The binder covered a patch of strands and adjoining loops on the FAD-binding FR-type domain of the ferric siderophore reductase from Shewanella frigidimarina. This surface offered a tyrosine and valines for packing, accessible backbone for hydrogen bonding, and a scattering of charged side chains.

Target sequence: SPTRLTYISDIIEISPYLRRLVLSGEQLANFPADQQGAYVKVLIPQPGETTVNMTLTGPNAAIKRSYTIREFDPVRGQLSLDFVINKHTGPATDWAKLANVGDTVAIAGPGPLKMNRFD

Starting antibody Fv: VH: QVQLVQSGAEVKKPGASVKVSCKASGYTFTSYYINWVRQAPGQGLEWMGWIVPKSGVTDYAQKVQGRVTMTADTSTSTAYMDLRSLRSDDTAVYYCARQGLRESERGEIVWGQGTTVTVSS VL: DIVMTQTPLSLSVTPGQPASISCKSSQSYVYKNGDAVLYWYLQKPGQPPQLLIYEVSNRASGVPDRFSGSGSGTDFTLKISRVEAEDVGIYYCMQMIRFKQTFGQGTKVEIK

All structures and outcomes described here were computed, and none came from a binding measurement. Numbering is sequential along each chain; binder residues are marked VH or VL, and unmarked ones belong to the target.

At the start, VH gathered around the target's Tyr7 and Asp10, while VL covered the stretch from Glu71 to Arg76. Each candidate made one replacement in the incumbent, the best design so far, and was compared with it.

Changing VH valine 52 to serine gave a candidate predicted to bind more weakly. The valine, in CDR-H2, had rested against Tyr7, whereas the serine could not be placed reliably. The aromatic ring probably favored a nonpolar neighbor here.

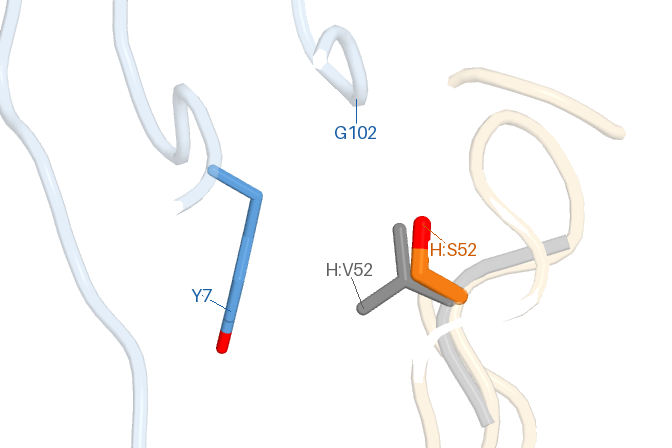
VH valine 52 to serine near Tyr7 and Gly102, with the old side chain gray, the new one orange and target residues blue. The close-ups each come from a single predicted structure, whose polar contacts are dashed; the discussion ignores those that don't recur across predictions.

With VH valine 57 changed to histidine, the candidate was predicted to bind more tightly and became the incumbent. In this CDR-H2 position, valine had reached only Tyr7. Histidine also lay against Leu5 and Thr6 and hydrogen-bonded to the Thr6 backbone, suggesting that a flat ring with polar nitrogens suited this strand.

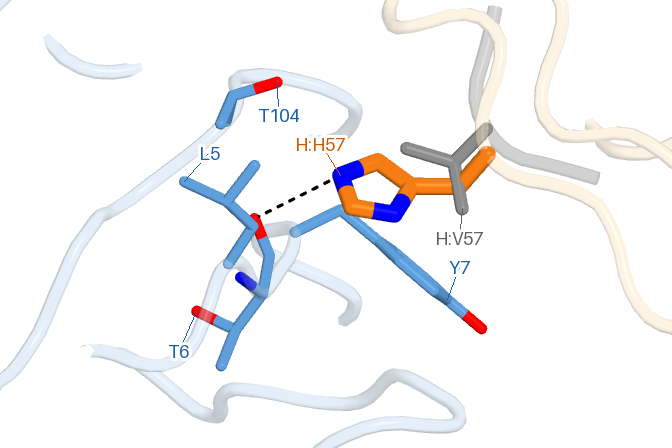
VH valine 57 to histidine, with Leu5, Thr6, Tyr7 and Thr104.

The candidate taking VH aspartate 59 to asparagine was predicted to bind more weakly. The CDR-H2 aspartate had sat near the similarly charged Glu26, and the neutral amide packed against that residue instead. Removing a repulsion would ordinarily help, so the contacts left this result unexplained.

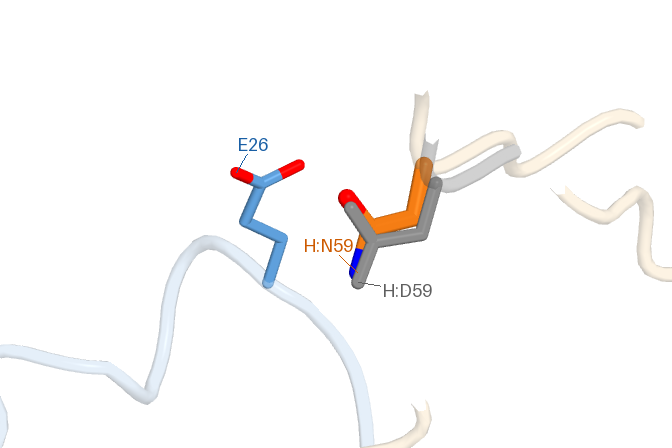
VH aspartate 59 to asparagine, beside Glu26.

After a change of VH histidine 57 to isoleucine, the design was predicted to bind more weakly. Isoleucine still covered Leu5, Thr6 and Tyr7, but its hydrocarbon side chain could not bond to the Thr6 backbone. Packing alone apparently fell short.

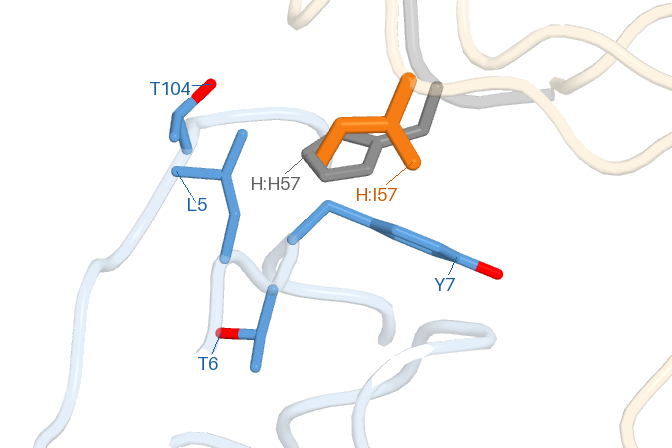
VH histidine 57 to isoleucine, with Leu5, Thr6 and Tyr7.

In CDR-H3, changing VH glutamate 103 to threonine gave a candidate predicted, with some doubt, to bind more weakly. Threonine kept the backbone hydrogen bond to Asp10 and exchanged a like-charge approach for further hydrogen bonding. That looked favorable locally, although VH Trp50 lost its contact with Tyr7.

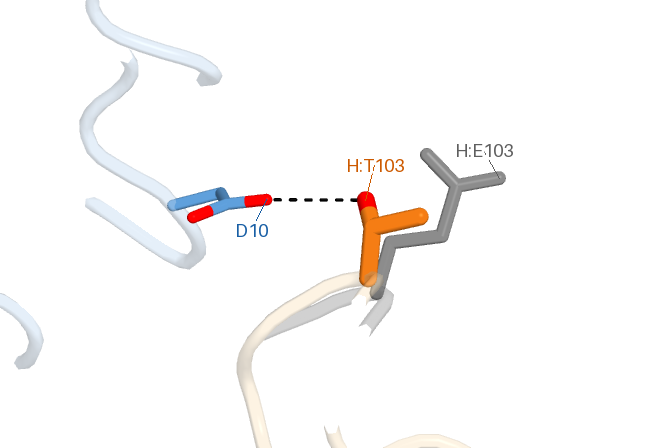
VH glutamate 103 to threonine, beside Asp10.

Taking VH histidine 57 to threonine left the design predicted to bind far more weakly. Threonine retained only the Tyr7 contact, giving up Leu5, Thr6 and the backbone bond. It seemed too short to span the strand.

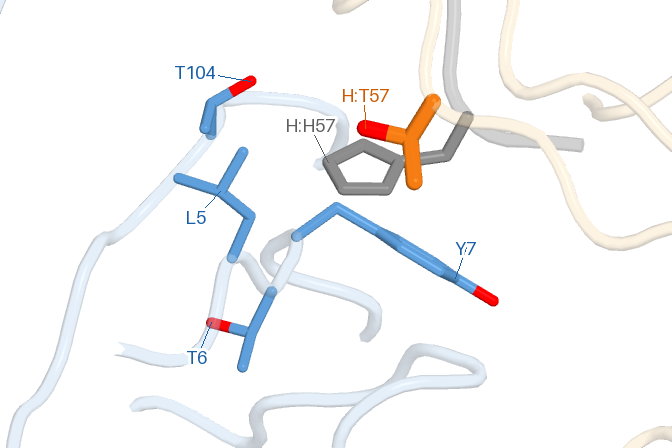
VH histidine 57 to threonine, with Leu5, Thr6 and Tyr7.

Changing VL valine 37 to leucine made little difference to predicted binding. The CDR-L1 valine had touched Val75 and Arg76, while leucine met only Arg76. The extra bulk brought no evident benefit.

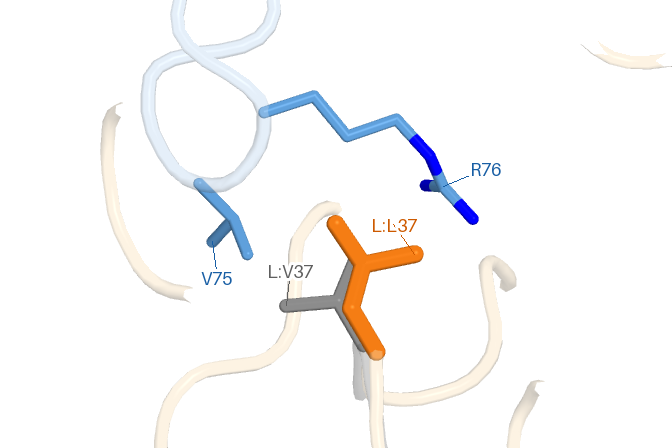
VL valine 37 to leucine, near Val75 and Arg76.

With VL phenylalanine 99 changed to leucine, the candidate was predicted to bind about as tightly as the incumbent. The CDR-L3 ring had leaned on Ser24, whereas leucine merely grazed Tyr7, so the aromatic contact appeared dispensable.

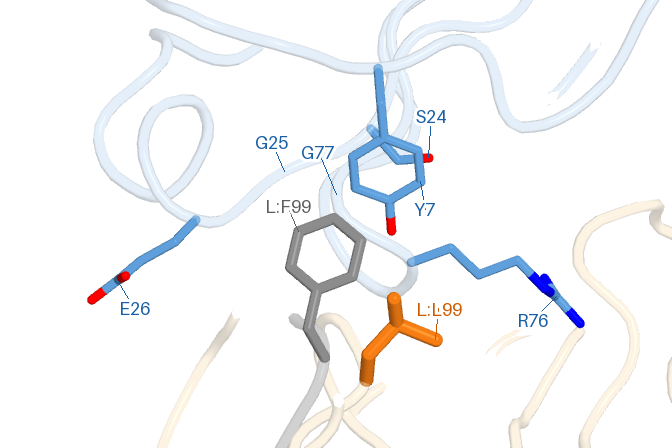
VL phenylalanine 99 to leucine, near Tyr7 and Ser24.

A candidate changing VH tryptophan 50 to glutamate was predicted to bind more weakly. The broad CDR-H2 ring had packed against Tyr7, which glutamate scarcely reached. VH His57 also shifted from Leu5 and Thr6 toward Gly25 and Glu26, suggesting that the tryptophan helped position the loop.

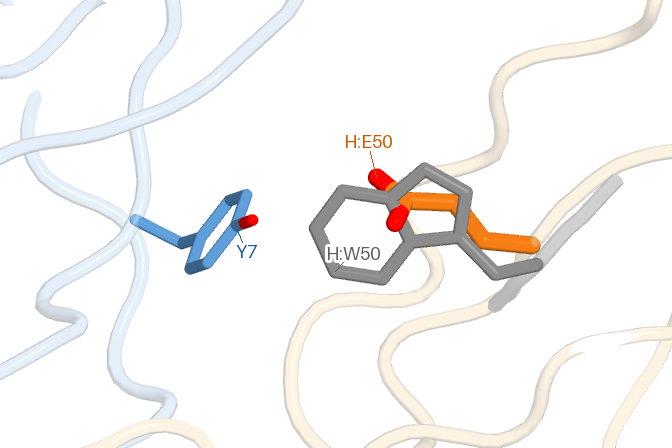
VH tryptophan 50 to glutamate, beside Tyr7.

The replacement of VH glutamate 103 to serine gave a design tentatively predicted to bind more weakly. Like threonine, serine kept the backbone bond to Asp10 and added hydrogen bonding, while VH Trp50 again lost Tyr7. That shared loss may have outweighed the local gain.

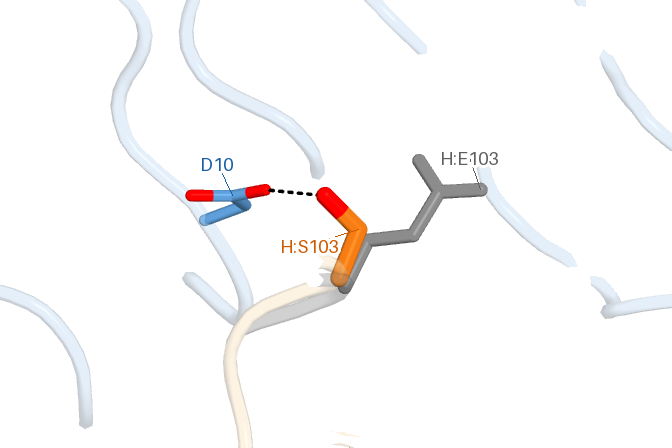
VH glutamate 103 to serine, beside Asp10.

With VH histidine 57 changed to asparagine, the candidate was predicted to bind far more weakly. Asparagine can sometimes mimic histidine's hydrogen bonding, but here it only packed against Tyr7, losing Leu5 and Thr6. As with threonine, polarity without reach seemed a poor fit.

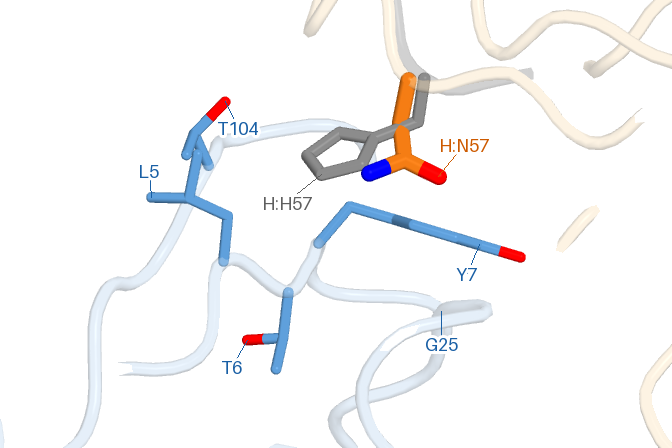
VH histidine 57 to asparagine, with Leu5, Thr6 and Tyr7.

Predicted binding stayed about level on changing VL tyrosine 29 to tryptophan. Both rings rested on Val75 from CDR-L1, and that small side chain presumably offered little more for a larger ring to cover.

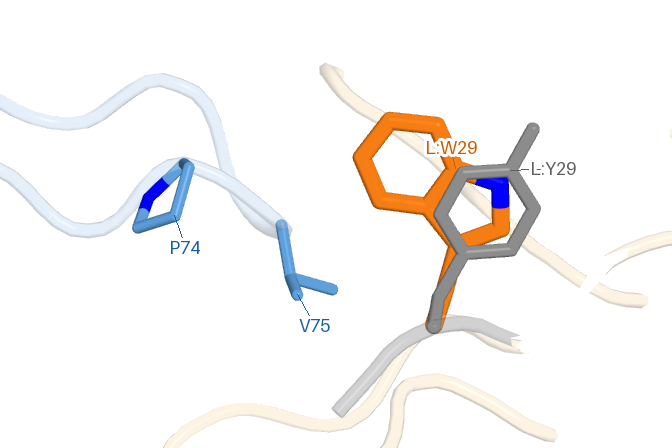
VL tyrosine 29 to tryptophan, near Pro74 and Val75.

Changing VL phenylalanine 99 to asparagine gave a candidate predicted to bind more tightly, and it became the incumbent, retaining VH His57. Asparagine gave up the Ser24 contact and only brushed Tyr7 and Arg76, so direct contacts did not explain the gain. Since leucine had been neutral, a polar group may have suited this loosely packed spot.

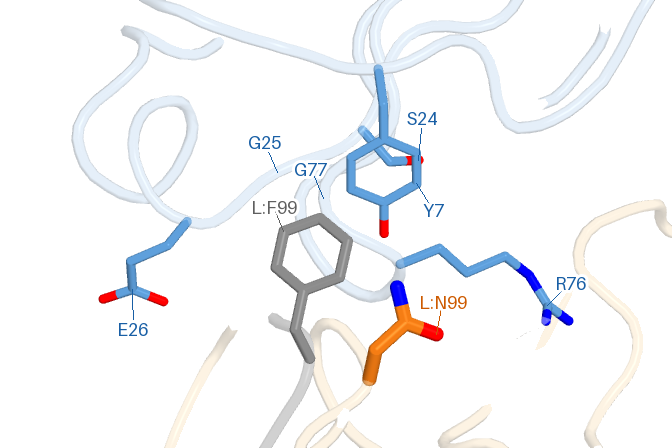
VL phenylalanine 99 to asparagine, near Tyr7, Ser24 and Arg76.

On this incumbent, VH aspartate 59 to asparagine left predicted binding essentially unchanged. Both residues packed against Glu26, and the amide removed the like-charge pairing. In neither background had neutralizing this position helped.

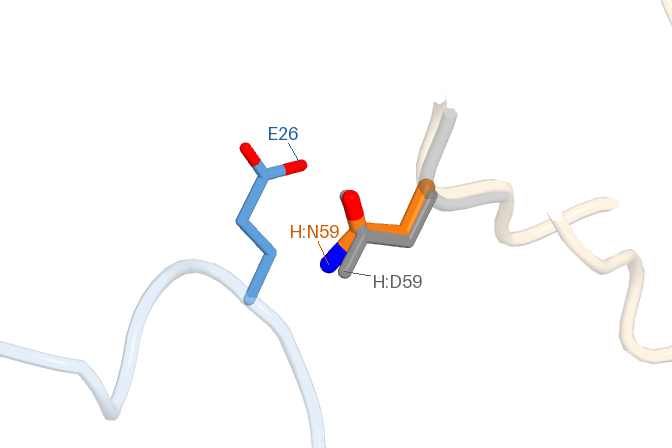
VH aspartate 59 to asparagine, with Glu26.

The candidate changing VH lysine 54 to serine was predicted to bind slightly more weakly. The CDR-H2 lysine had lain against Gly102 and formed a salt bridge with Asp103. Serine instead hydrogen-bonded to the Gly102 backbone, perhaps compensating in part.

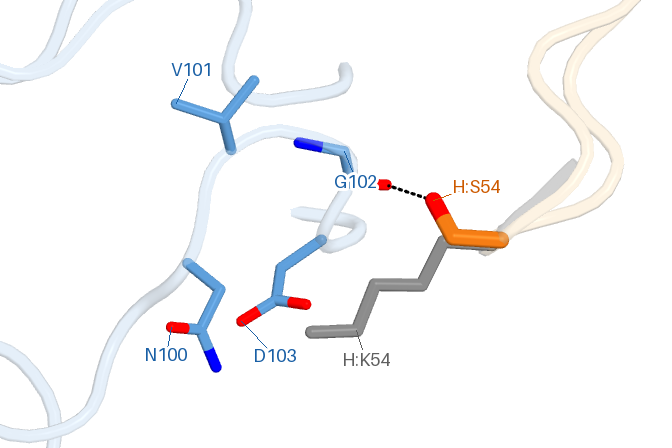
VH lysine 54 to serine, near Gly102 and Asp103.

With VL arginine 98 changed to glutamine, the design was predicted to bind more tightly and became the incumbent. Both CDR-L3 residues touched Gly77 and hydrogen-bonded to the backbones of Pro74 and Val75, but glutamine also packed against Ala29. That contact, or shedding positive charge near the loop bearing Arg76, may have accounted for the gain.

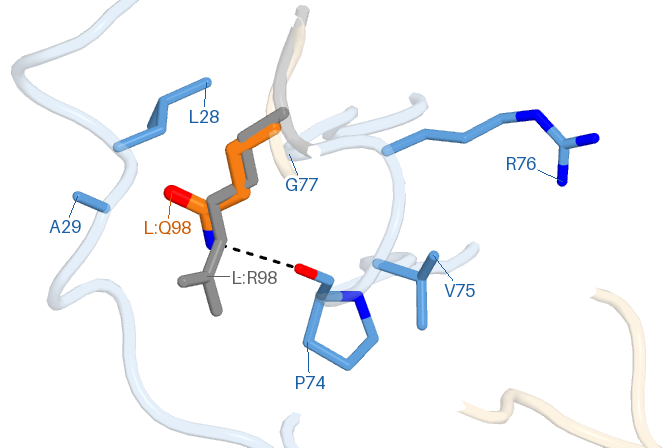
VL arginine 98 to glutamine, with Ala29, Pro74, Val75 and Gly77.

Changing VL glycine 34 to arginine had no clear effect on predicted binding. The CDR-L1 glycine had made no lasting contact. Arginine formed a salt bridge with Asp73 but also lay against the positive Arg76, so attraction and repulsion may have cancelled.

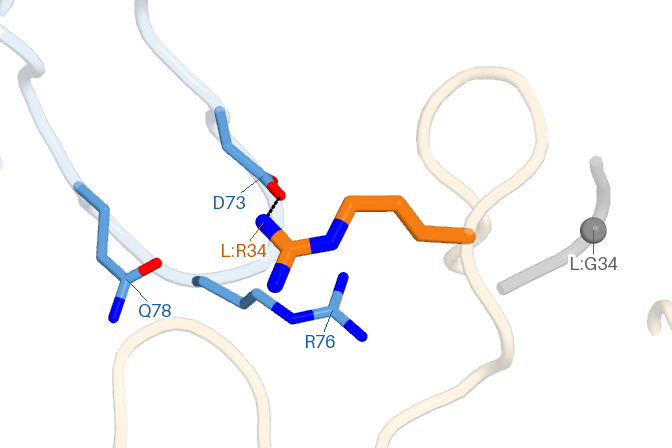
VL glycine 34 to arginine near Asp73, Arg76 and Gln78, with the old binder overlaid on the new pose.

After a change of VH valine 52 to leucine, the candidate was predicted to bind about as tightly as the incumbent. Both side chains packed against Tyr7. Taken with the serine result, this suggested that nonpolar character mattered more than exact size.

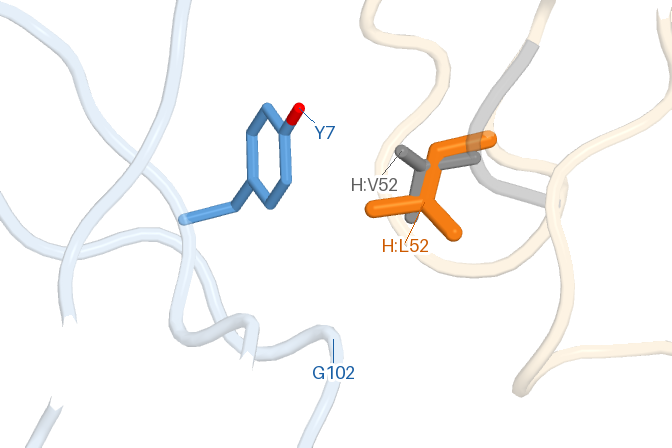
VH valine 52 to leucine, near Tyr7 and Gly102.

The best design combined VH valine 57 to histidine, VL phenylalanine 99 to asparagine and VL arginine 98 to glutamine. It was predicted to bind far more tightly than the start, with a confidently modelled interface.

Final sequence: VH: QVQLVQSGAEVKKPGASVKVSCKASGYTFTSYYINWVRQAPGQGLEWMGWIVPKSGHTDYAQKVQGRVTMTADTSTSTAYMDLRSLRSDDTAVYYCARQGLRESERGEIVWGQGTTVTVSS VL: DIVMTQTPLSLSVTPGQPASISCKSSQSYVYKNGDAVLYWYLQKPGQPPQLLIYEVSNRASGVPDRFSGSGSGTDFTLKISRVEAEDVGIYYCMQMIQNKQTFGQGTKVEIK

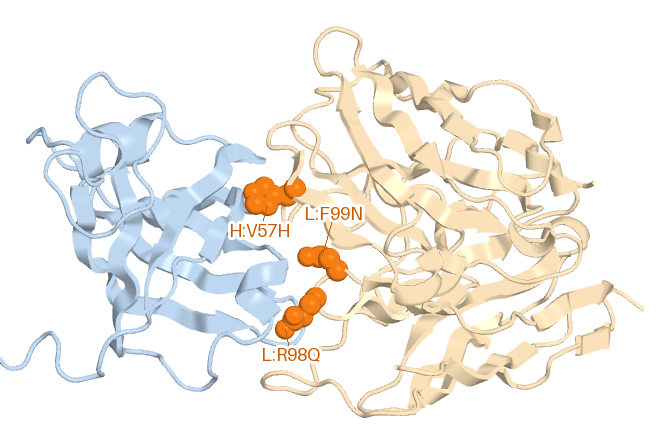
The whole final complex, with the target pale blue, the binder pale orange and side chains differing from the start as orange spheres.

Overall, the predictions favored aromatic and nonpolar side chains around Tyr7, supplied by VH Tyr33, VH Trp50, VH Val52 and VH Leu101. At VH 57 they favored histidine, which combined packing along the strand with hydrogen bonds to the Thr6 backbone and, in the final model, Thr104. Complementary charges paired VH Lys54 with Asp103, VH Arg102 with Asp10, VL Lys32 with Glu71 and VL Glu55 with Arg76, though only the first pair was probed by replacement. VL Tyr31, also never varied, covered Glu71 through Val75, and neutral amides were preferred at VL 98 and VL 99.

The predictions argued most strongly against short polar residues at VH 57. They also disfavored serine at VH 52, glutamate at VH 50 and, less certainly, small hydroxyl side chains at VH 103. Added bulk in CDR-L1 and removal of an apparent charge clash at VH 59 brought no predicted gain.